Scientist: The target is a bacterial Dabb family protein, with this sequence: MLEHIVLFRFKPETTAYTKQKIVEDLLALKGKVPSIIDISAGPNFSDRNQGYEYGLVVRFADRQGLDSYQVHPDHQHIVHDLIRPSLADILAVDYEFPN

The starting binder is a nanobody: QVQLVESGGGPVEAGGSLRLSCAASGRGIGLYNLAWFRQAPGKEREFLSVLDSFTGQTSIADSVKGRFTMSRDPAKITVYLQMNGLKPEDTAVYYCAAVEYDKDDEEYTEEQVADWGQGTQVTVSS

The predicted pose of the binder on its target:
């Protein structure tokens, strides 16, 4: 099993509409990317958030599942058209764990 | 501040191969694409290749397509430039660079570079 965790810090000009659209489109990948076991995303309400306003967690069976997700056309579309233009910073955590 | 450290340069005979490495680190590195440039004596810096840090996809300049390839290690901390079939005209200082992402760009210019490495010399003898 593999957890892919991503924390987003958005640019000041990024609208609430854009942030909501990013979350909705990421969650919709569940039905489009076969390697996704589970996916969740939402606003970060922690007082220790360091400005990372949103989080994403995606679970895969293995590294091959993560690799296929990263190059998947639907994921690439969201990343290039919505996420990367909106980001001020990004932090990713990837780790494997037993079943 | 992004930090970029190149290695693997040196003398090589024409027709030979080298693999350059760039270790990238620092705050904000995850926002950038990583690119290779070179500067031959008396010339402007020339774009060679870029790797998309989100997807791992690469783009190679036409001038070196088929001879050079860009890759990264599985831990995603080091990027490589594999250079095959080297010619004397490939003699240059080779730079790793952090570039500002633009969704429409497959090639980059010096003006789009946020941070440069110190460079590594490649010298191809005939």
């Amino acid at each position: 099993m593999l957890e892919h965790i991503v924390l987003f810090r958005f640019k000041p000009e990024t609208t609430a509409y854009t942030k909501q659209k990013i979350v909705e489109d990421l969650l919709a990948l569940k039905g489009k990317v076969p390697s996704i076991i589970d996916i969740s995303a939402g606003p970060n309400f922690s007082d220790r958030n360091q400005g990372y306003e949103y989080g994403l967690v995606v679970r895969f069976a293995d590294r091959q599942g993560l690799d296929s997700y990263q190059v998947h056309p639907d994921h690439q579309h969201i990343v290039h058209d919505l996420i990367r233009p909106s980001l001020a910073d990004i932090l990713a955590v990837d780790y494997e764990f037993p079943n | 501040q992004v930090q970029l450290v190149e290695s693997g340069g040196g003398p090589v005979e024409a027709g030979g191969s080298l693999r350059l490495s760039c270790a990238a680190s620092g705050r904000g590195i995850g926002l950038y694409n990583l690119a290779w440039f070179r500067q031959a004596p008396g010339k402007e810096r020339e774009f060679l290749s870029v790797l998309d840090s989100f997807t791992g996809q690469t783009s190679i300049a036409d001038s070196v397509k088929g001879r050079f390839t860009m890759s990264r290690d599985p831990a995603k901390i080091t990027v490589y430039l594999q250079m095959n079939g080297l010619k004397p005209e490939d003699t240059a200082v080779y730079y790793c660079a952090a570039v500002e992402y633009d969704k429409d760009d497959e090639e980059y210019t010096e003006e789009q570079v946020a941070d440069w490495g110190q460079g590594t010399q490649v010298t191809v003898s005939s």

Numbering runs sequentially along each chain, without an antibody scheme. How does the binder sit?

Colleague: It lies against the target's helical residues Q76 to R84 and the loop and strand that follow, L87 to I90. In the binder's CDR1, L31 rests against target L87, A88 and D89, and both its backbone and N33 hydrogen-bond to target R84. Binder R27 is near the like-charged target R9.

In CDR2, D52 forms a salt bridge with target R84 and a hydrogen bond with H80. Binder F54 nestles among target V79, R84, L87 and I90, while binder T55 and Q57 meet target Q76. From CDR3, Y101 leans on target H80 and R84. All structures and binding outcomes here are computed estimates, and none has been measured.

Scientist: The start is the current lead. By your best estimate, does Y to Q at position 32 strengthen, weaken or preserve binding?

Colleague: Preserves it, by this estimate, so the lead stands. Either side chain only grazes target R84. Nearby, binder G28 and S53 gain hydrogen bonds and D52 loses one, with no clear net effect.

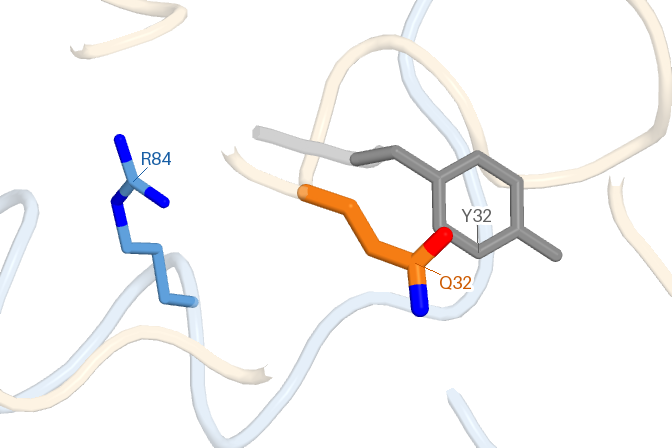
Y to Q at binder position 32 beside target R84, with the old side chain gray, the new one orange and target residues blue. In every panel, a dashed line is a polar contact in that particular model; only those that persist from model to model count as bonds in the text.

Scientist: What does Y to F at position 32 do to affinity?

Colleague: Nothing meaningful; predicted affinity holds steady and the lead stays. Phenylalanine brushes target R84 just as tyrosine does, so the hydroxyl seems dispensable.

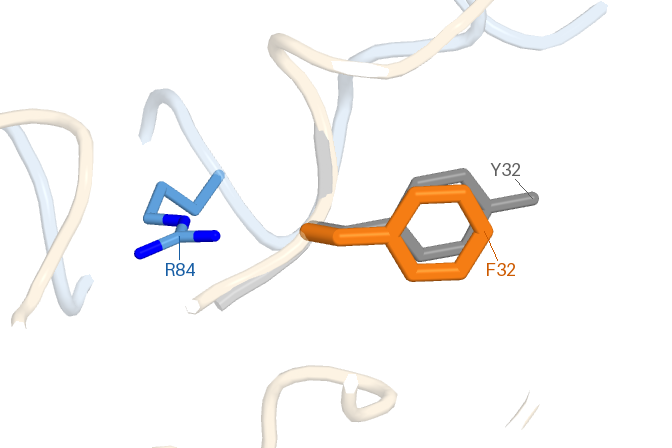
Y to F at binder position 32, with target R84.

Scientist: Is N to D at position 33 likely to make the binder stickier?

Colleague: Yes, likely stickier, and this becomes the current lead. The hydrogen bond to target R84 turns into a salt bridge, and binder T55 settles against target V79. Aspartate is about the size of asparagine, so it plausibly adds attraction to the positive arginine without needing more room.

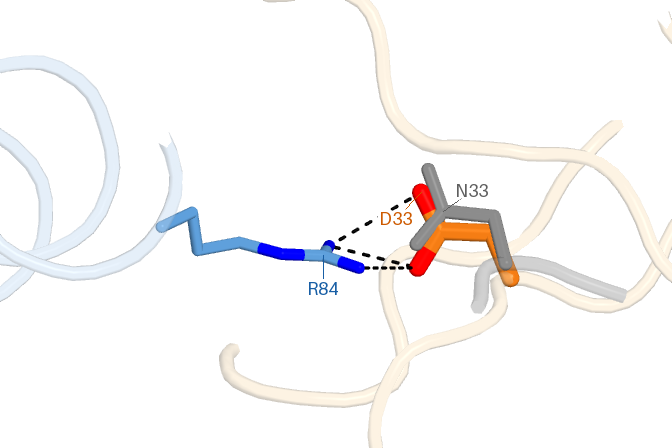
N to D at binder position 33, with target R84.

Scientist: Should D to Y at position 104 bind worse than the current lead?

Colleague: No, it is predicted to bind about the same, and it is not kept. Neither residue at this CDR3 position makes lasting contact with the target, though binder Y101 loses a hydrogen bond to the backbone of target H80.

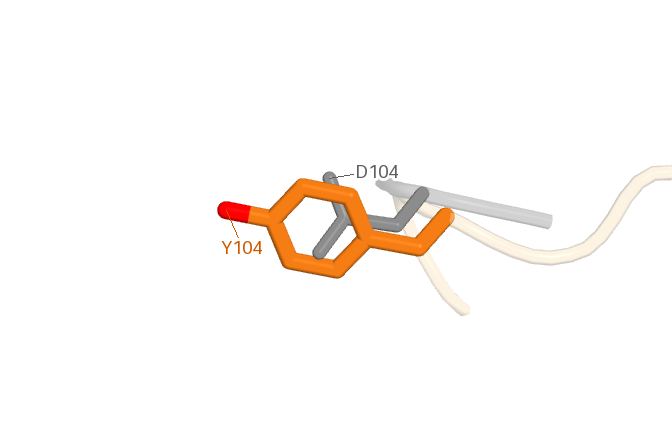
D to Y at binder position 104, with no target residue near enough to draw.

Scientist: Take G to N at position 30, L to I at 31 and D to Y at 104 together. Do they weaken or strengthen binding?

Colleague: They strengthen it in the prediction, and all three enter the current lead. Where glycine only skims target I90, binder N30 hydrogen-bonds to that residue's backbone, a natural partner for an amide. Binder I31 keeps leucine's contacts and Y104 still has none. Binder Y101 gains target P85, while T55 lets go of target V79. The tyrosine substitution makes little difference alone, which points toward the CDR1 pair without separating them.

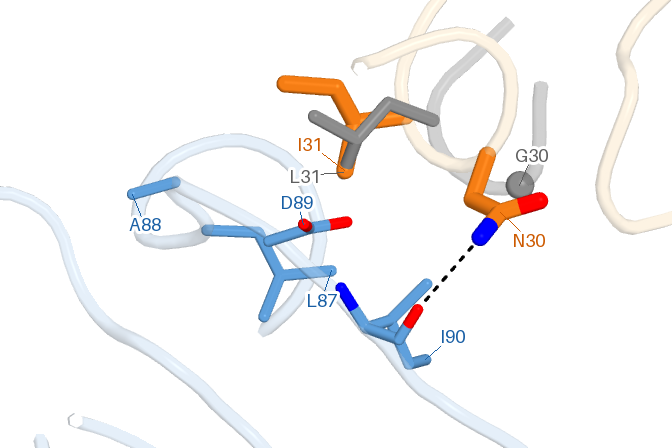
L to I at binder position 31 and G to N at 30, with target L87, A88, D89 and I90.

Scientist: With I to M at position 31 and D to W at 52, does the variant bind less or more avidly?

Colleague: Far less avidly, as modelled, so both are dropped. Binder W52 loses the salt bridge to target R84 and the hydrogen bond to H80, and finds no replacement. Binder M31 shifts from target A88 toward R84 and I90, and F54 trades target L87 for I83. A bulky ring may fit that polar spot poorly, but either substitution could contribute.

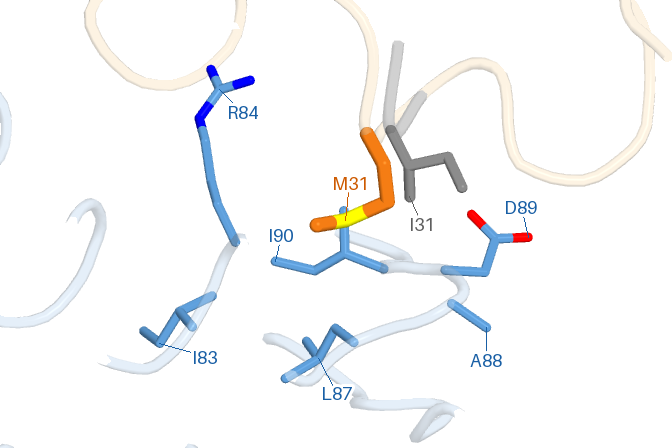
I to M at binder position 31, with target I83, R84 and L87 to I90.

Scientist: Would you estimate that I to L at position 31 strengthens, weakens or preserves binding?

Colleague: Weakens, by this estimate, so isoleucine stays. Both residues make the backbone hydrogen bond to target R84 and lie against L87, A88 and D89, so the contacts don't explain it. Isoleucine branches closer to the backbone and may steady the loop or fit more snugly.

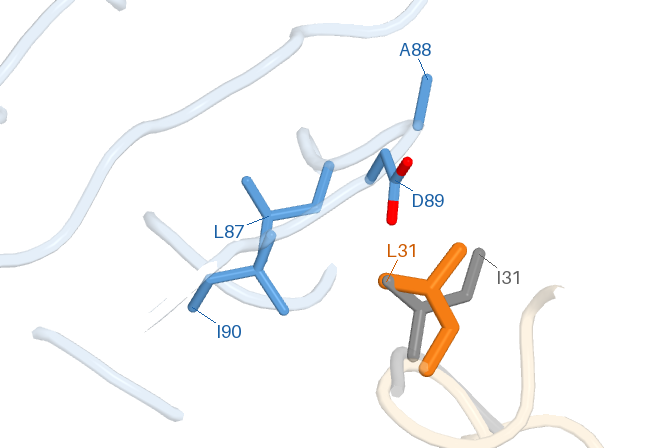
I to L at binder position 31, with target L87, A88, D89 and I90.

Scientist: What do N to R at position 30, I to F at 31 and F to D at 54 do to affinity?

Colleague: They lower predicted affinity sharply, and none is kept. The variant cannot be placed reliably on the target, so its contacts are unknown. In the lead's arrangement, aspartate would put a charge beside hydrophobic target V79, L87 and I90, and the larger CDR1 residues might crowd the strand. The blame can't be divided.

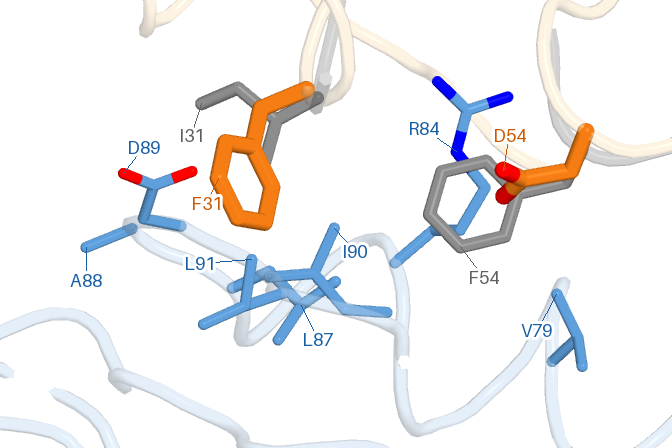
I to F at binder position 31 and F to D at 54, laid onto the earlier design's pose, with target V79, R84 and L87 to L91.

Scientist: Are Y to D at position 32, D to N at 52 and F to S at 54 likely to make it stickier?

Colleague: No, likely far less sticky, and the lead is unchanged. Again there is no trustworthy binding arrangement. Serine is too small and polar to replace the ring of binder F54, and asparagine removes a charge facing target R84, but this trial isolates none of the three.

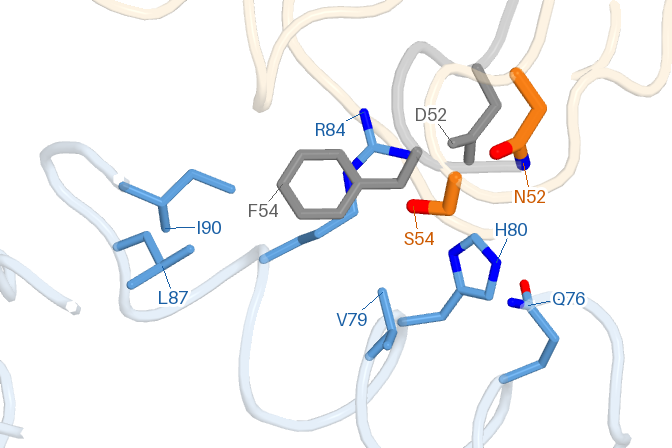
F to S at binder position 54 and D to N at 52, with target Q76, V79, H80, R84, L87 and I90.

Scientist: Should the variant with S to R at position 53 and T to S at 55 bind worse?

Colleague: No, it is expected to bind better, and it becomes the current lead. Binder R53 is as marginal to target R84 as serine is, and S55 swaps threonine's close fit against target Q76 for light contact with Q76 and H80. The contacts offer no clear reason for the gain.

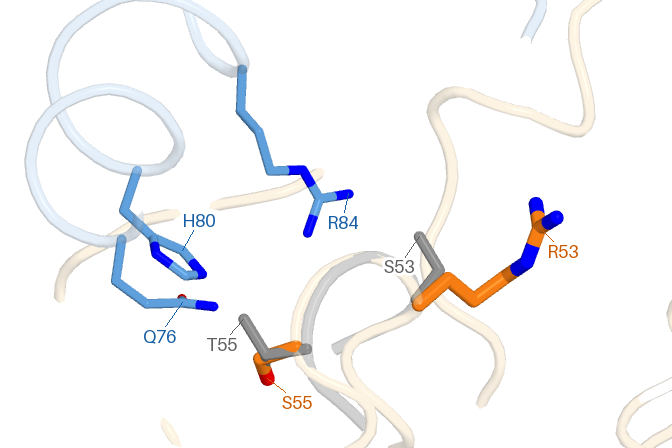
T to S at binder position 55 and S to R at 53, with target Q76, H80 and R84.

Scientist: Does Y to D at position 32, by itself, weaken or strengthen binding?

Colleague: It weakens predicted binding, so tyrosine remains. Aspartate still only grazes target R84, without a salt bridge, and a new hydrogen bond from binder N30 to target D89 doesn't rescue it. Since glutamine and phenylalanine are tolerated in the starting design, the trouble may be charge or loop shape rather than the missing ring.

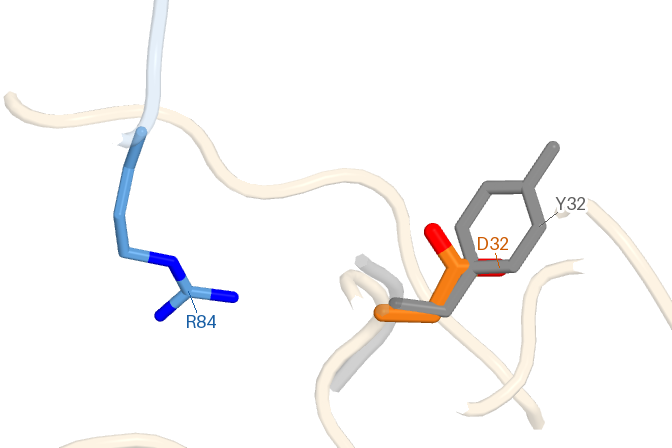
Y to D at binder position 32, with target R84.

Scientist: Does F to H at position 54 bind less or more avidly than the current lead?

Colleague: Less avidly, by the prediction, and it is set aside. Phenylalanine reaches target V79, R84, L87 and I90, whereas histidine holds only V79. A smaller, more polar ring probably covers this greasy patch less well.

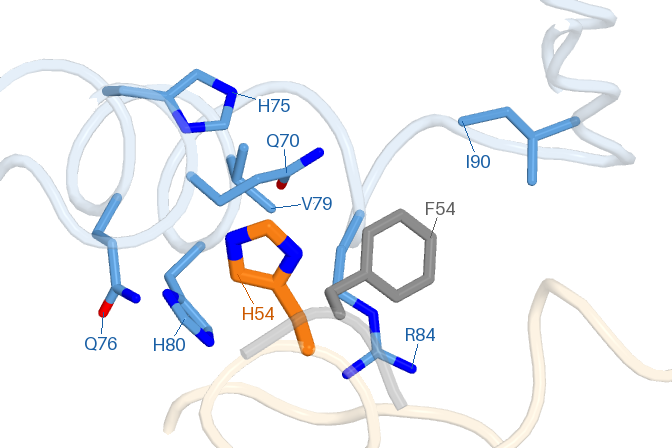
F to H at binder position 54, with target residues including V79, H80, R84 and I90.

Scientist: What is your estimate for I to V at position 29, D to N at 52 and E to D at 106?

Colleague: They preserve binding, by this estimate, and the lead stands. Binder N52 gives up the salt bridge but hydrogen-bonds to both target H80 and R84. Positions 29 and 106 stay clear of the target, and binder Y101 loses its backbone bond to target H80 and its contact with P85. The charge at 52 appears dispensable here, perhaps because binder D33 already pairs with that arginine.

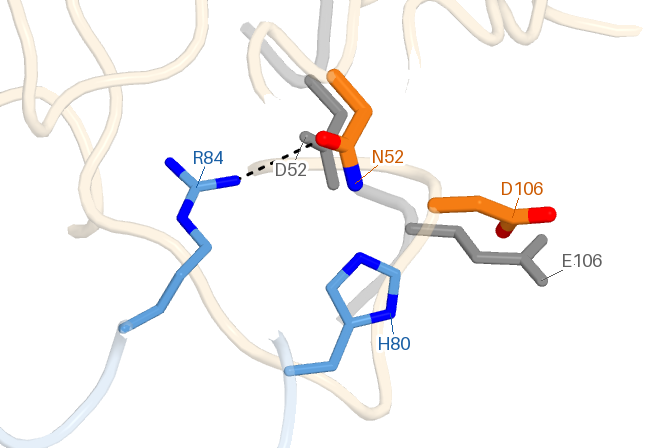
D to N at binder position 52 and E to D at 106, with target H80 and R84.

Scientist: What do N to Y at position 30 and K to N at 103 do to affinity?

Colleague: They lower it in the model, so neither is carried forward. Binder Y30 merely brushes target I90, without asparagine's bond to its backbone, and N103 loses lysine's faint contact with target H80 and D81. Binder Y104 now reaches those two residues, apparently without compensating. The lost backbone bond is a plausible cause, though it isn't isolated.

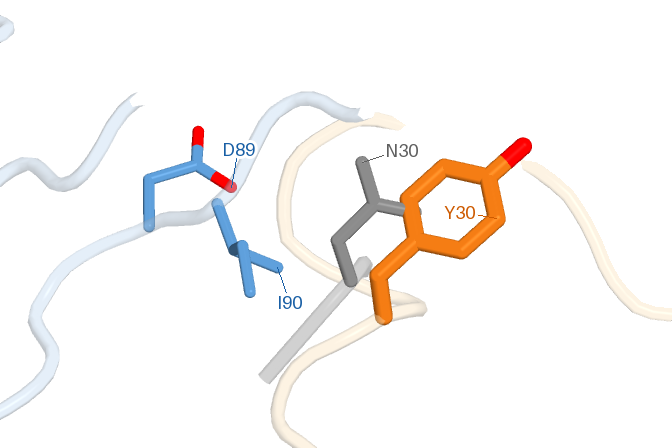
N to Y at binder position 30, with target D89 and I90.

Scientist: Is F to T at position 54 likely to make the binder stickier?

Colleague: No, likely less sticky, so phenylalanine stays. Threonine keeps target V79 and R84 but falls short of L87 and I90, and binder I31 also slips off target L87. As with histidine, the site seems to miss a large hydrophobic side chain.

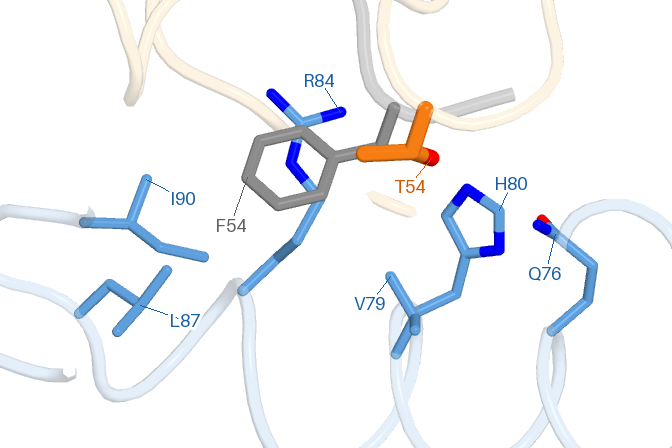
F to T at binder position 54, with target residues including V79, R84, L87 and I90.

Scientist: Should D to N at position 52, E to P at 107 and Q to N at 112 bind worse than the current lead?

Colleague: No, the variant is predicted to bind better and takes over as the lead. This time binder N52 loses aspartate's bonds to target H80 and R84 and only skims the arginine. Binder Q57 gains target V71, while I31 leaves target A88. Positions 107 and 112 are out of contact before and after. Proline might stiffen CDR3, but the contacts don't account for the improvement.

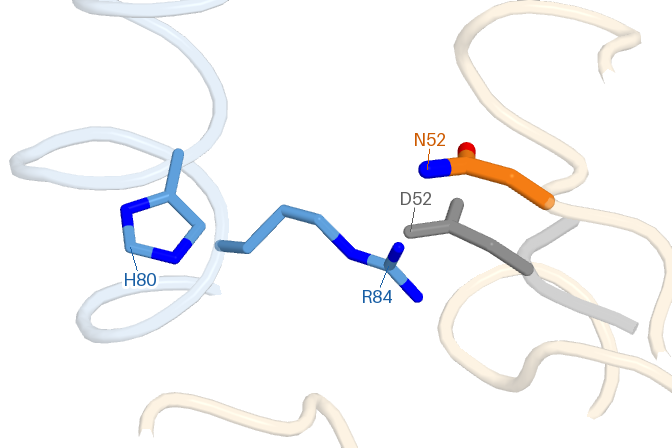
D to N at binder position 52, with target H80 and R84.

Scientist: Do D to N at position 33, Y to E at 104 and P to E at 107 weaken or strengthen binding?

Colleague: They weaken it, as computed, and are not kept. The salt bridge from binder position 33 to target R84 reverts to a hydrogen bond, and neither glutamate engages the target. Binder K103 gains target H80, while Y101 loses target P85. That fits the earlier benefit of aspartate at 33, though the CDR3 substitutions may share the cost.

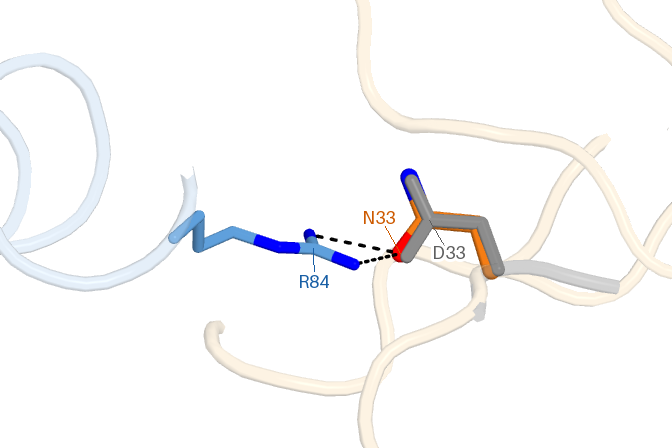
D to N at binder position 33, with target R84.

Scientist: Which design comes out best overall?

Colleague: The one carrying N30, I31, D33, N52, R53, S55, Y104, P107 and N112. It is predicted to bind far better than the start, with moderate confidence in the modelled interface. Its sequence is: QVQLVESGGGPVEAGGSLRLSCAASGRGINIYDLAWFRQAPGKEREFLSVLNRFSGQTSIADSVKGRFTMSRDPAKITVYLQMNGLKPEDTAVYYCAAVEYDKYDEPYTEENVADWGQGTQVTVSS

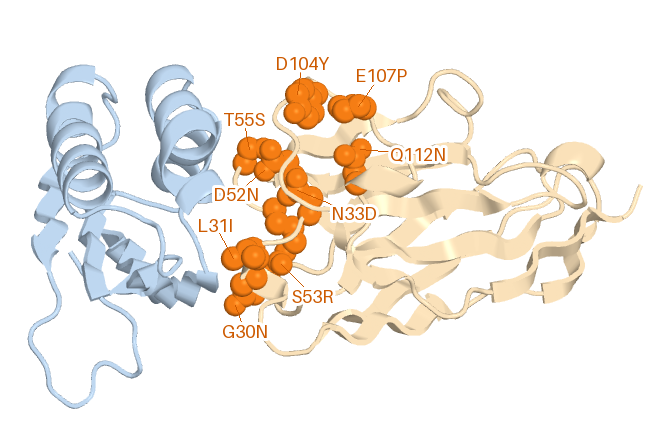
The final complex, with the target pale blue, the binder pale orange and side chains that differ from the start as orange spheres.

Scientist: So what does this target want from a binder?

Colleague: The predictions favor surrounding target R84 and covering the hydrophobic patch beside it. That means aspartate at binder position 33 for the salt bridge, and phenylalanine at 54 against target V79, R84, L87 and I90. They prefer isoleucine to leucine at 31, with its backbone bonded to target R84, and appear to favor asparagine at 30 for the backbone of target I90. Binder Y101, against target H80, R84 and P85, and Q57, against target V71, complete the interface, though neither is varied.

The predictions argue against smaller or polar residues at binder position 54 and aspartate at 32. Position 52 accepts aspartate or asparagine, while bulky residues there or at 30 are suspect, though they appear only in combinations. The substitutions at 53, 55, 107 and 112 belong to favored designs, but their individual worth is unknown.